# Nanobody designs against a Polaromonas non-heme iron oxygenase ferredoxin subunit

Target, the non-heme iron oxygenase ferredoxin subunit from Polaromonas: MNNDWIKAAEVSEVESDGTFGVELGGQEICLYKLDDGIYATDGKCTHGDAYLAQGFIVEGSLIECPLHEGTFDIKTGAPTGAPCSVALKCHKVKVTDGVIYIHLDR

Starting nanobody, numbered sequentially rather than by an antibody scheme: QVQLQESGGGLVQAGGSLRLSCTYSGQLSSRYFVGWFRQAPGKERETVATIGWGLGITQYADAVKGRFTISRDNAKDTVYLEMNSLKPEDTAVYYCASIKIGTREDAKYNWGQGTQVTVSS

Co-folded model of the target and the binder:
């Protein structure tokens, strides 16, 4: 099991109230800079063939799927709006010296 | 300020092909994506395909997947939509837009003027 922290991005690359898509370990990941911190989920919507980095943040903590307008809670991965019904995987994040690291638990 | 202009629309028989072009002027950053959208009479405008300006990741609506391809050519400041195996239900005005990544509340689409695509049987 891979237990190391992987550099995902510089904090400055992610806009406040914005998304940032990266590929890590062959896996698409979406980063979010919210008012209270930086979060990470799988980058692909569980409902369909859509990439969340191209979606909008809603109500400060939800991510809207760009193609079907379903929503997920960014912090928990829980689906919060139809047609989304399967949770996103969330990844642990730490920020050190302006660098965002993710723990990919495979 | 980015300005967008679509071209390449027209009348085509079902099963045919057409390429739309979206020429842009101005600066786009990795904080944007560009997309093709369409609106048939009496329907809401819908997403057809998008391409991210950062990683270049493409995505497609289910109705066009496998038939349409979005691409960009930075040397020509142009985004393309290659449309193959066209069906009468693809008939619509097609719009190009640039969209800044962010919140829904601050969403700002920068639209082109639109180009008509008509697919006859």
């Amino acid at each position: 099991m891979n237990n190391d922290w992987i550099k995902a991005a510089e904090v400055s690359e992610v806009e406040s109230d914005g998304t940032f898509g990266v590929e890590l370990g062959g896996q698409e990941i979406c980063l979010y800079k919210l008012d209270d911190g930086i979060y990470a989920t799988d980058g692909k919507c569980t409902h369909g063939d859509a990439y969340l980095a191209q979606g909008f943040i809603v109500e400060g903590s939800l991510i809207e799927c760009p193609l079907h307008e379903g929503t997920f809670d960014i912090k928990t991965g829980a689906p919060t709006g139809a047609p989304c019904s399967v949770a996103l995987k969330c990844h642990k994040v730490k920020v050190t010296d302006g660098v965002i690291y993710i723990h990919l638990d495979r | 300020q980015v300005q967008l202009q679509e071209s390449g629309g027209g009348l085509v028989q079902a099963g045919g092909s057409l390429r739309l072009s979206c020429t842009y002027s101005g600066q786009l950053s990795s904080r944007y994506f560009v997309g093709w959208f369409r609106q048939a009479p009496g329907k809401e405008r819908e997403t057809v395909a998008t391409i991210g300006w950062g990683l270049g990741i493409t995505q497609y609506a289910d109705a066009v997947k496998g038939r349409f391809t979005i691409s960009r050519d930075n040397a020509k400041d142009t985004v393309y939509l290659e449309m193959n195996s066209l069906k009468p239900e693809d008939t619509a005005v097609y719009y190009c837009a640039s969209i800044k990544i962010g919140t829904r509340e601050d969403a700002k689409y920068n639209w082109g003027q639109g180009t008509q695509v008509t697919v006859s049987s």

All structures and binding effects described here came from computation, and none was measured.

## Design 1: p.Ile99Arg

The p.Ile99Arg edit yielded a binder predicted to grip the target less firmly than the parent sequence (the best design so far, here the starting one). Ile99, in the binder's CDR3, had packed against target Phe56, whereas the arginine variant could not be placed reliably. A long, charged side chain probably suited this aromatic surface poorly, and Ile99 was kept.

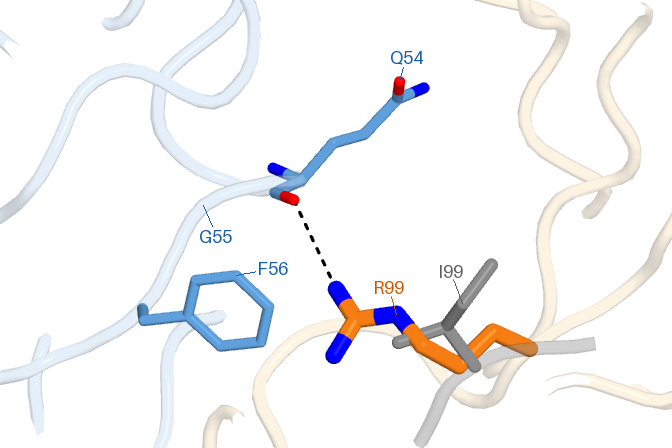
The p.Ile99Arg edit near target Gln54, Gly55 and Phe56, with the old side chain in gray, the new one in orange and target residues in blue. These views use one predicted model apiece and draw its polar contacts as dashes; the text goes by what most predictions agree on, which may be fewer bonds.

## Design 2: p.Gly102Pro

Grafting p.Gly102Pro onto the parent sequence loosened its predicted grip and left the binding mode uncertain. Gly102 of CDR3 had formed a main-chain hydrogen bond with the backbone of target Ile57. Proline lacks an amide hydrogen and restricts backbone angles, either of which could have disturbed that pairing. Glycine was retained.

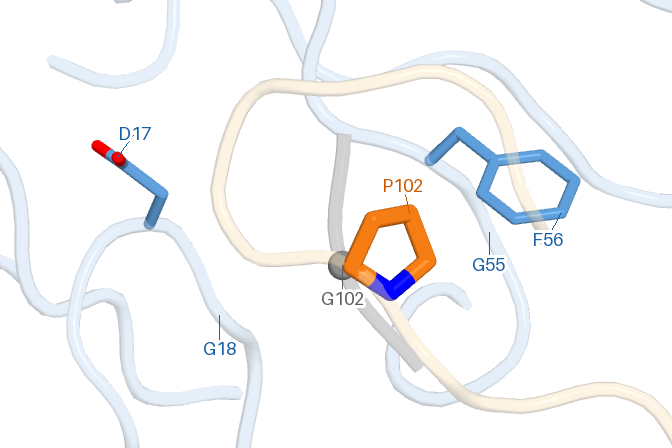
The p.Gly102Pro variant laid onto the parent pose, near target Asp17, Gly18, Gly55 and Phe56.

## Design 3: p.Gln59Met

The p.Gln59Met edit strengthened predicted binding. Gln59 of CDR2 had packed against target Ala50, Tyr51 and Leu67 and hydrogen-bonded to target Gln54 and the Tyr51 backbone. Methionine gave up the hydrogen bonds, kept the packing and reached target Pro66, while binder Lys65 gained packing against target Asp49. In this background, wider nonpolar contact apparently outweighed the polar losses. This design became the parent sequence.

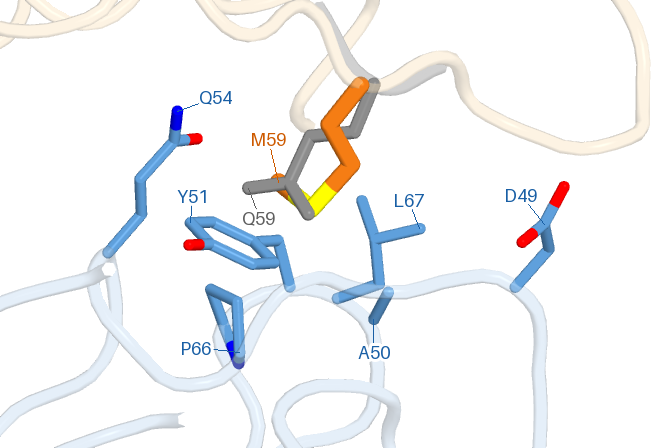
The p.Gln59Met edit among target Asp49, Ala50, Tyr51, Gln54, Pro66 and Leu67.

## Design 4: p.Ile51Asn and p.Gly102Leu

The design combining p.Ile51Asn and p.Gly102Leu was predicted to be a far worse binder, with no dependable pose. Ile51 of CDR2 had only grazed target Gln54, while binder Gly102 had paired with the backbone of target Ile57. Leucine may have crowded that close approach, or asparagine may have unsettled the nanobody's own packing. Their effects could not be separated, and both were discarded.

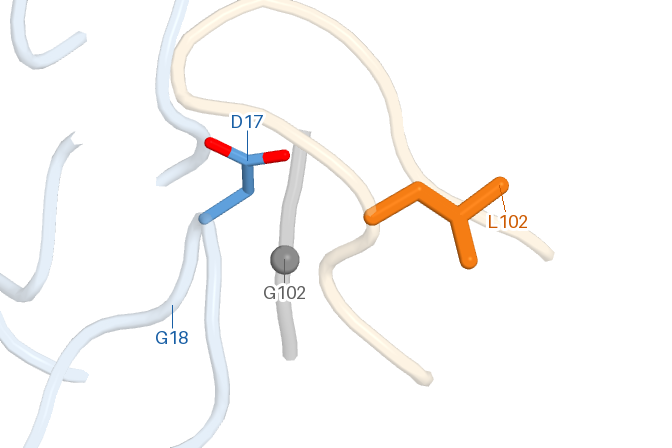
The p.Gly102Leu edit, with the variant laid onto the parent pose, near target Asp17 and Gly18.

## Design 5: p.Leu55Ser

The p.Leu55Ser change was roughly neutral for predicted binding. Leu55 of CDR2 had made only marginal contact with target Gly21 and Val22, and the smaller, polar serine made no persistent contact. The leucine seemed to contribute little in this background, but the parent sequence was left unchanged.

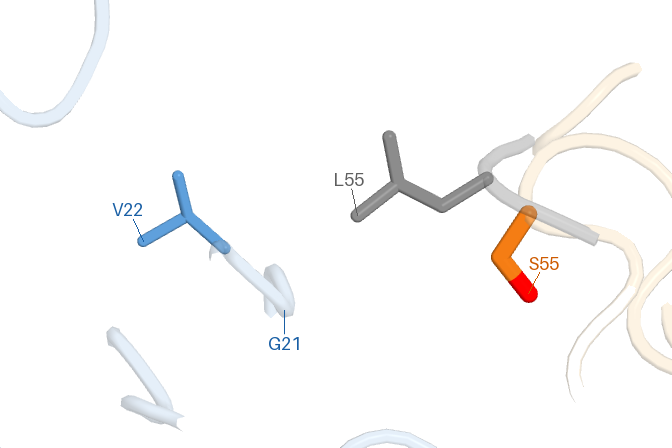
The p.Leu55Ser edit beside target Gly21 and Val22.

## Design 6: p.Lys100Arg and p.Tyr109Leu

Together, p.Lys100Arg and p.Tyr109Leu yielded a binder expected to grip far less firmly than the parent sequence. In CDR3, Lys100 had brushed target Glu15 and Phe56, and Tyr109 had packed against Phe56. The variant's position on the target was unresolved. Because arginine preserved the positive charge, loss of the aromatic ring was a plausible cause, although neither edit was isolated. Neither was kept.

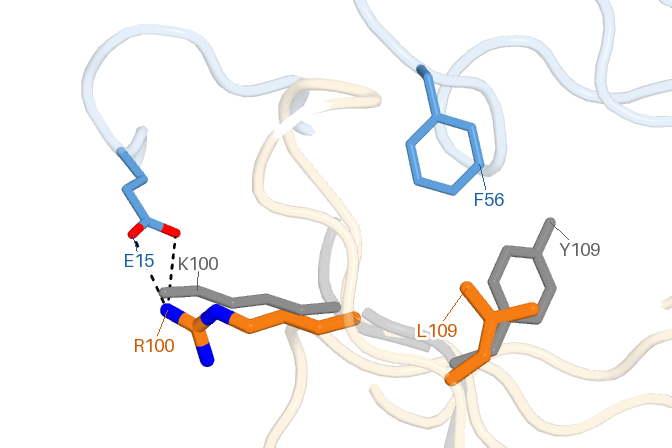
The p.Lys100Arg and p.Tyr109Leu edits with target Glu15 and Phe56.

## Design 7: p.Phe33Asn

Introducing p.Phe33Asn into the parent sequence left its modelled grip about the same. Phe33 of CDR1 had packed against target Gln54. Asparagine kept that contact and added a hydrogen bond to the Gln54 backbone, but binder framework residue Thr47 lost its packing against target Leu67. The gain and loss may have cancelled, and Phe33 remained.

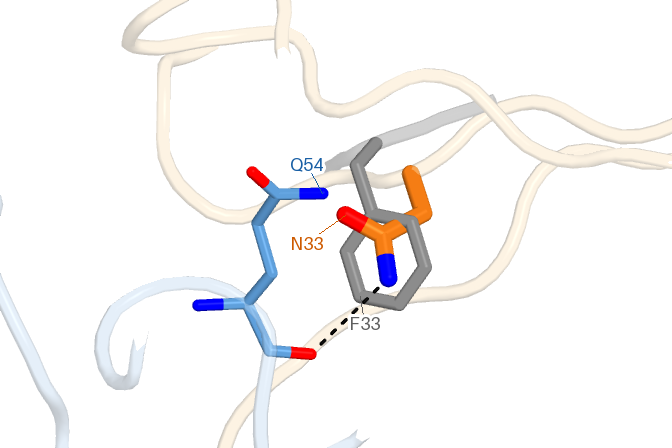
The p.Phe33Asn edit beside target Gln54.

## Design 8: p.Lys100Gly

The p.Lys100Gly edit weakened predicted binding, and no reliable complex emerged. The faint contacts of binder Lys100 with target Glu15 and Phe56 did not readily explain this. Glycine may have made CDR3 too flexible, or a positive charge near Glu15 may have mattered. Lysine was retained.

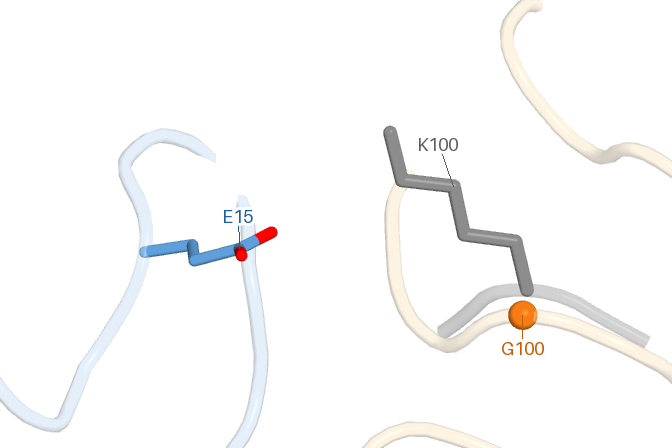
The p.Lys100Gly edit near target Glu15.

## Design 9: p.Arg31Tyr and p.Tyr109Asn

Pairing p.Arg31Tyr with p.Tyr109Asn gave a much poorer predicted binder, whose orientation was uncertain. Arg31 of CDR1 had packed against target Glu15 and formed a salt bridge with it, and binder Tyr109 had rested on target Phe56. As in design 6, replacement of Tyr109 accompanied a large decline, which suggested a role for its ring without excluding harm from Tyr31. Both edits were dropped.

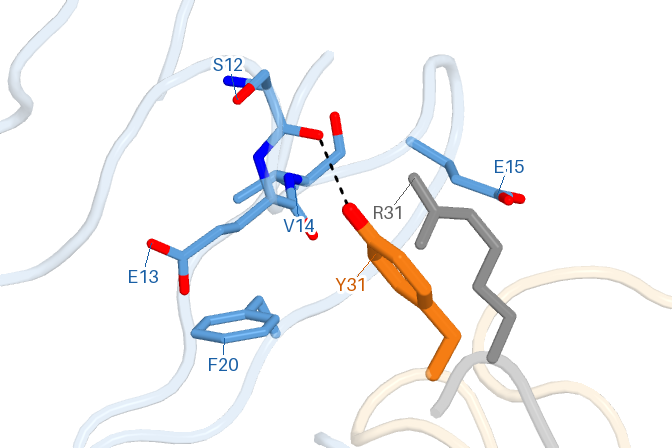
The p.Arg31Tyr edit near target Ser12, Glu13, Val14, Glu15 and Phe20.

## Design 10: p.Arg104Tyr

The p.Arg104Tyr change hurt predicted binding severely. Arg104 of CDR3 had packed against target Phe56, paired its backbone with that of target Ile57 and formed a salt bridge with target Glu64. The tyrosine variant had no credible pose. Arginine probably fitted because it could lie along an aromatic ring while presenting a charge to the carboxylate, a combination tyrosine could not offer. Arg104 stayed.

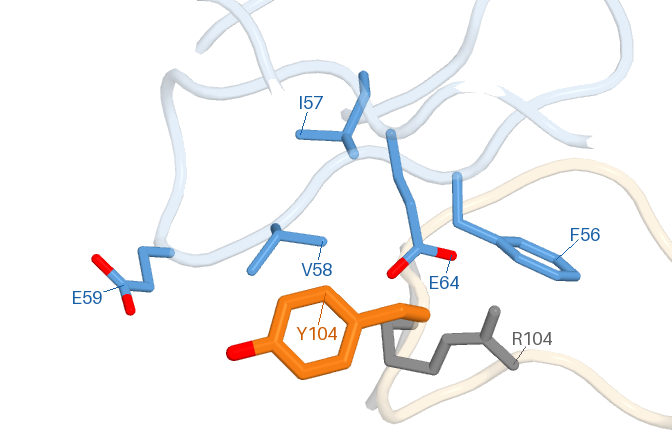
The p.Arg104Tyr variant laid onto the parent pose, near target Phe56, Ile57, Val58, Glu59 and Glu64.

## Design 11: p.Ile57Trp

The p.Ile57Trp edit yielded a binder predicted to hold the target more firmly than the parent sequence. The binder's Ile57, in CDR2, had packed against target Tyr51 and hydrogen-bonded through its backbone to target Gln54. Tryptophan preserved these contacts and extended to target Gly21, Val22 and Glu28, its broad ring presumably covering strand surface that isoleucine could not reach.

Elsewhere, binder Leu55 settled against target Val22 and binder Arg31 hydrogen-bonded to the backbone of target Ser12, while binder Lys65 lost its packing against target Asp49. Trp57 was carried forward with Met59.

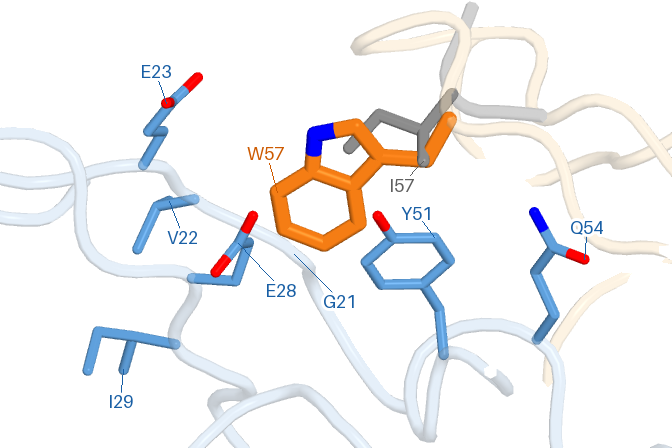
The p.Ile57Trp edit among target Gly21, Val22, Glu23, Glu28, Tyr51 and Gln54.

## Design 12: p.Leu55Val and p.Met59Gln

Adding p.Leu55Val and p.Met59Gln to the parent sequence improved its predicted grip. Binder Val55 packed against target Gly21, where leucine had contacted Val22. The restored binder Gln59 gave up methionine's packing against target Tyr51 and Pro66, kept Ala50 and Leu67, packed against Gln54 and recovered its hydrogen bonds to Gln54 and the Tyr51 backbone. Binder Arg31 lost its bond to target Ser12, and binder Lys100 lost a salt bridge with target Glu15.

Given design 3, either Val55 supplied the gain or the preference at position 59 depended on its neighbors, now including Trp57. Both edits entered the parent sequence.

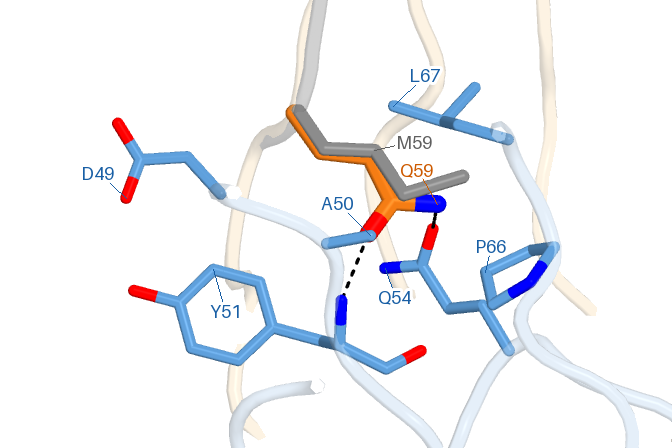
The p.Met59Gln edit among target Asp49, Ala50, Tyr51, Gln54, Pro66 and Leu67.

## Design 13: p.Arg31Tyr and p.Trp57Ile

The p.Arg31Tyr and p.Trp57Ile edits together greatly weakened predicted binding, and the variant could not be positioned with confidence. They removed binder Arg31, which had paired with target Glu15, and the ring that had spanned target Gly21, Val22, Glu23, Glu28 and Tyr51. A cost for losing tryptophan agreed with design 11, but Tyr31 had also appeared in design 9 and may have contributed. Neither edit was retained.

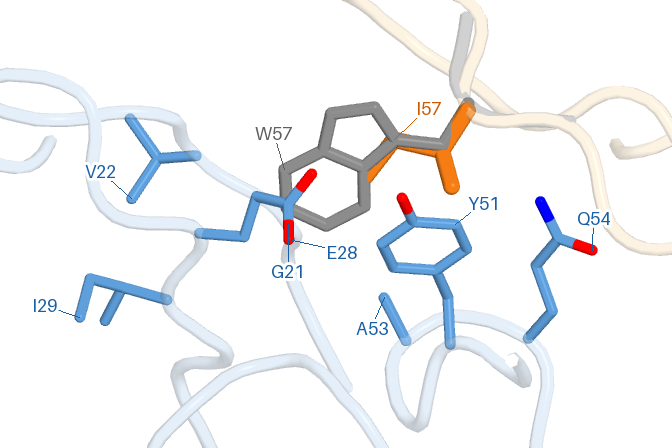
The p.Trp57Ile edit, with the variant laid onto the parent pose, near target Gly21, Val22, Glu28, Tyr51 and Gln54.

## Design 14: p.Arg31Glu

The p.Arg31Glu edit was predicted to be an essentially neutral change. Binder Glu31 still packed against target Glu15, but the salt bridge gave way to neighboring negative charges. The contacts did not explain this tolerance, although a salt bridge exposed to water often contributes little. The parent sequence kept Arg31.

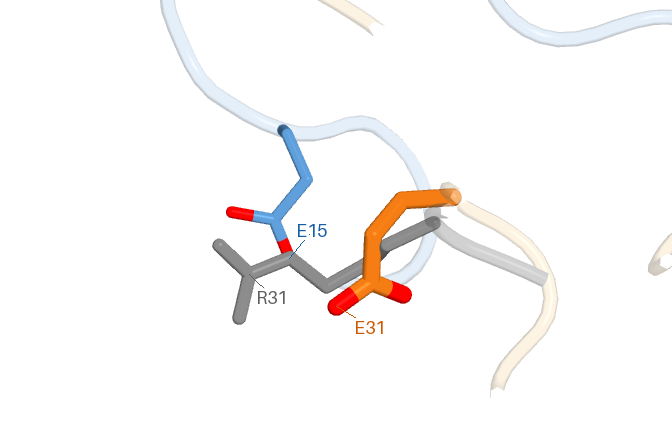
The p.Arg31Glu edit beside target Glu15.

## Design 15: p.Lys100Trp and p.Thr103Asn

The combined p.Lys100Trp and p.Thr103Asn change hurt computed binding markedly. In CDR3, Trp100 packed against target Glu15, whereas lysine had only skimmed target Phe56. Asn103 kept threonine's packing against target Asp17 and added a backbone-to-backbone hydrogen bond with it, while binder Ile101 lost contact with target Thr19. These shifts hardly accounted for so large a decline, though loss of the lysine had also been unfavorable in design 8. Both edits were discarded.

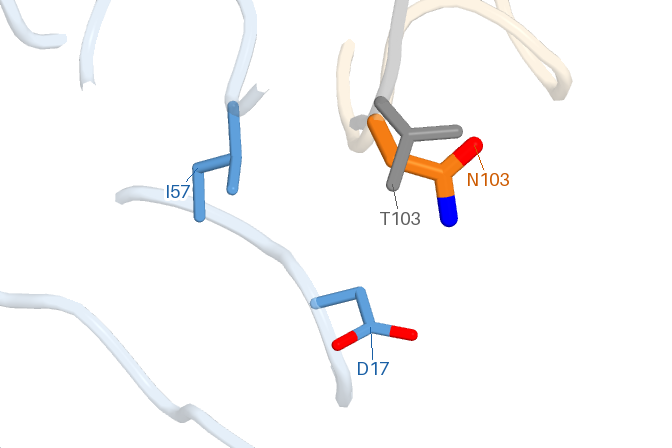
The p.Thr103Asn edit near target Asp17 and Ile57.

## Design 16: p.Val55Ser and p.Trp57Arg

Combining p.Val55Ser and p.Trp57Arg yielded a binder with a weaker predicted hold than the parent sequence. Binder Ser55 lost valine's contact with target Gly21. Binder Arg57 kept the contacts with target Glu28, Tyr51 and Gln54 and formed a salt bridge with Glu28, but no longer covered Gly21, Val22 or Glu23. Binder Ile101 again left target Thr19. The new charge pair apparently could not offset the packing lost across both edits, and neither was kept.

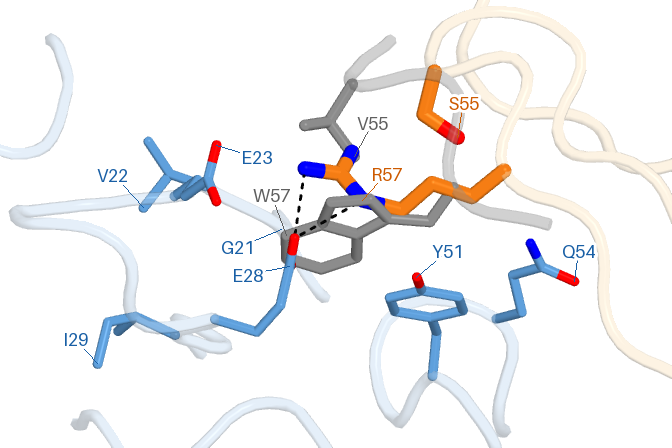
The p.Val55Ser and p.Trp57Arg edits near target Gly21, Val22, Glu23, Glu28, Tyr51 and Gln54.

## Design 17: p.Gly102Trp and p.Arg104Phe

Grafting p.Gly102Trp and p.Arg104Phe onto the parent sequence sharply loosened its predicted grip, leaving no well-defined complex. Both original binder residues had paired with the backbone of target Ile57, and Arg104 had also engaged target Phe56 and Glu64. Added bulk at position 102 and lost charge at position 104 were each plausible causes, consistent with designs 2, 4 and 10. The parent sequence stood.

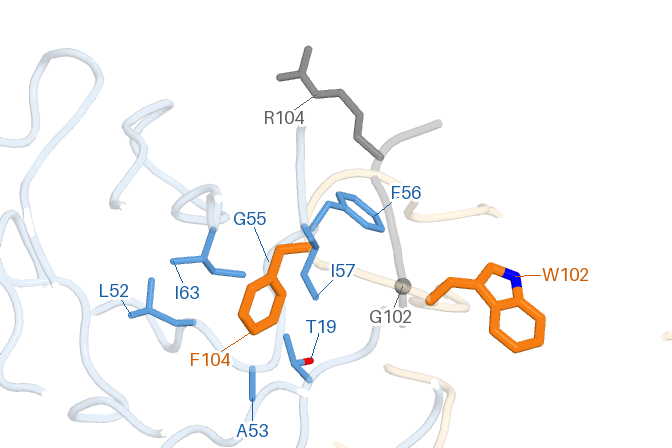
The p.Gly102Trp and p.Arg104Phe variant laid onto the parent pose, near target Thr19, Gly55, Phe56, Ile57 and Ile63.

## Design 18: p.Arg31Glu and p.Ile101Val

Together, p.Arg31Glu and p.Ile101Val strengthened predicted binding. Binder Glu31 again replaced a salt bridge with a like-charge contact at target Glu15. In CDR3, Val101 packed against target Glu15, whereas isoleucine had touched Thr19. Binder Lys100 gained packing and a salt bridge with Glu15, and binder Thr103 reached target Ile57.

Because p.Arg31Glu alone had been neutral in the same parent sequence, the gain probably came from valine, alone or in concert with Glu31. The shorter side chain may have let the loop settle closer. Both edits were kept.

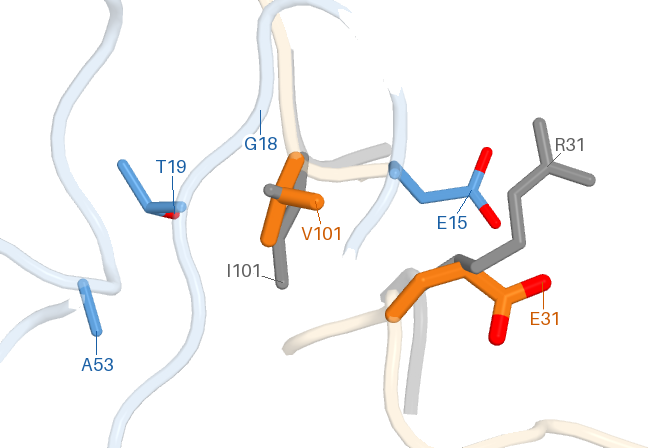
The p.Arg31Glu and p.Ile101Val edits near target Glu15, Gly18, Thr19 and Ala53.

## Final sequence and target preferences

Design 18 was the best overall, with a confidently modelled interface and far stronger predicted binding than the starting nanobody. It carried p.Arg31Glu, p.Leu55Val, p.Ile57Trp and p.Ile101Val.

Final sequence: QVQLQESGGGLVQAGGSLRLSCTYSGQLSSEYFVGWFRQAPGKERETVATIGWGVGWTQYADAVKGRFTISRDNAKDTVYLEMNSLKPEDTAVYYCASIKVGTREDAKYNWGQGTQVTVSS

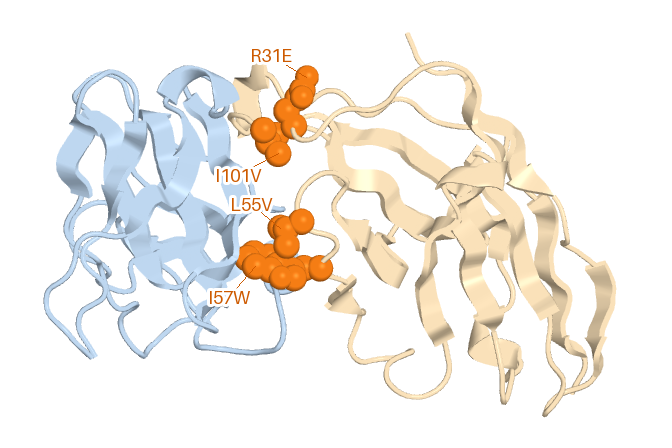
The whole final complex, with the target in pale blue, the binder in pale orange and side chains that differ from the start as orange spheres.

The predictions favored a CDR3 fitted closely around target Phe56 and Ile57. This meant nonpolar Ile99, and probably aromatic Tyr109, against Phe56, glycine at position 102 for backbone pairing, and Arg104 to span Phe56 and target Glu64. Near target Glu15, they favored binder Lys100 beside the compact Val101, while binder position 31 accepted arginine or glutamate.

In CDR2, they favored a broad tryptophan at position 57, covering target Gly21, Val22, Glu28 and Tyr51, with Val55 alongside. Binder position 59, facing target Ala50 and Leu67, worked with methionine or hydrogen-bonding glutamine, depending on the background. Target Gln54 was served by binder Thr50 and by either phenylalanine or asparagine at binder position 33.

The predictions disfavored arginine at binder position 99, glycine at 100, proline at 102 and tyrosine at 104. On the weaker evidence of paired edits, they also argued against bulk at 102, tyrosine at 31 and the loss of Trp57 or Tyr109, and an added hydrogen bond or salt bridge did not make up for lost packing.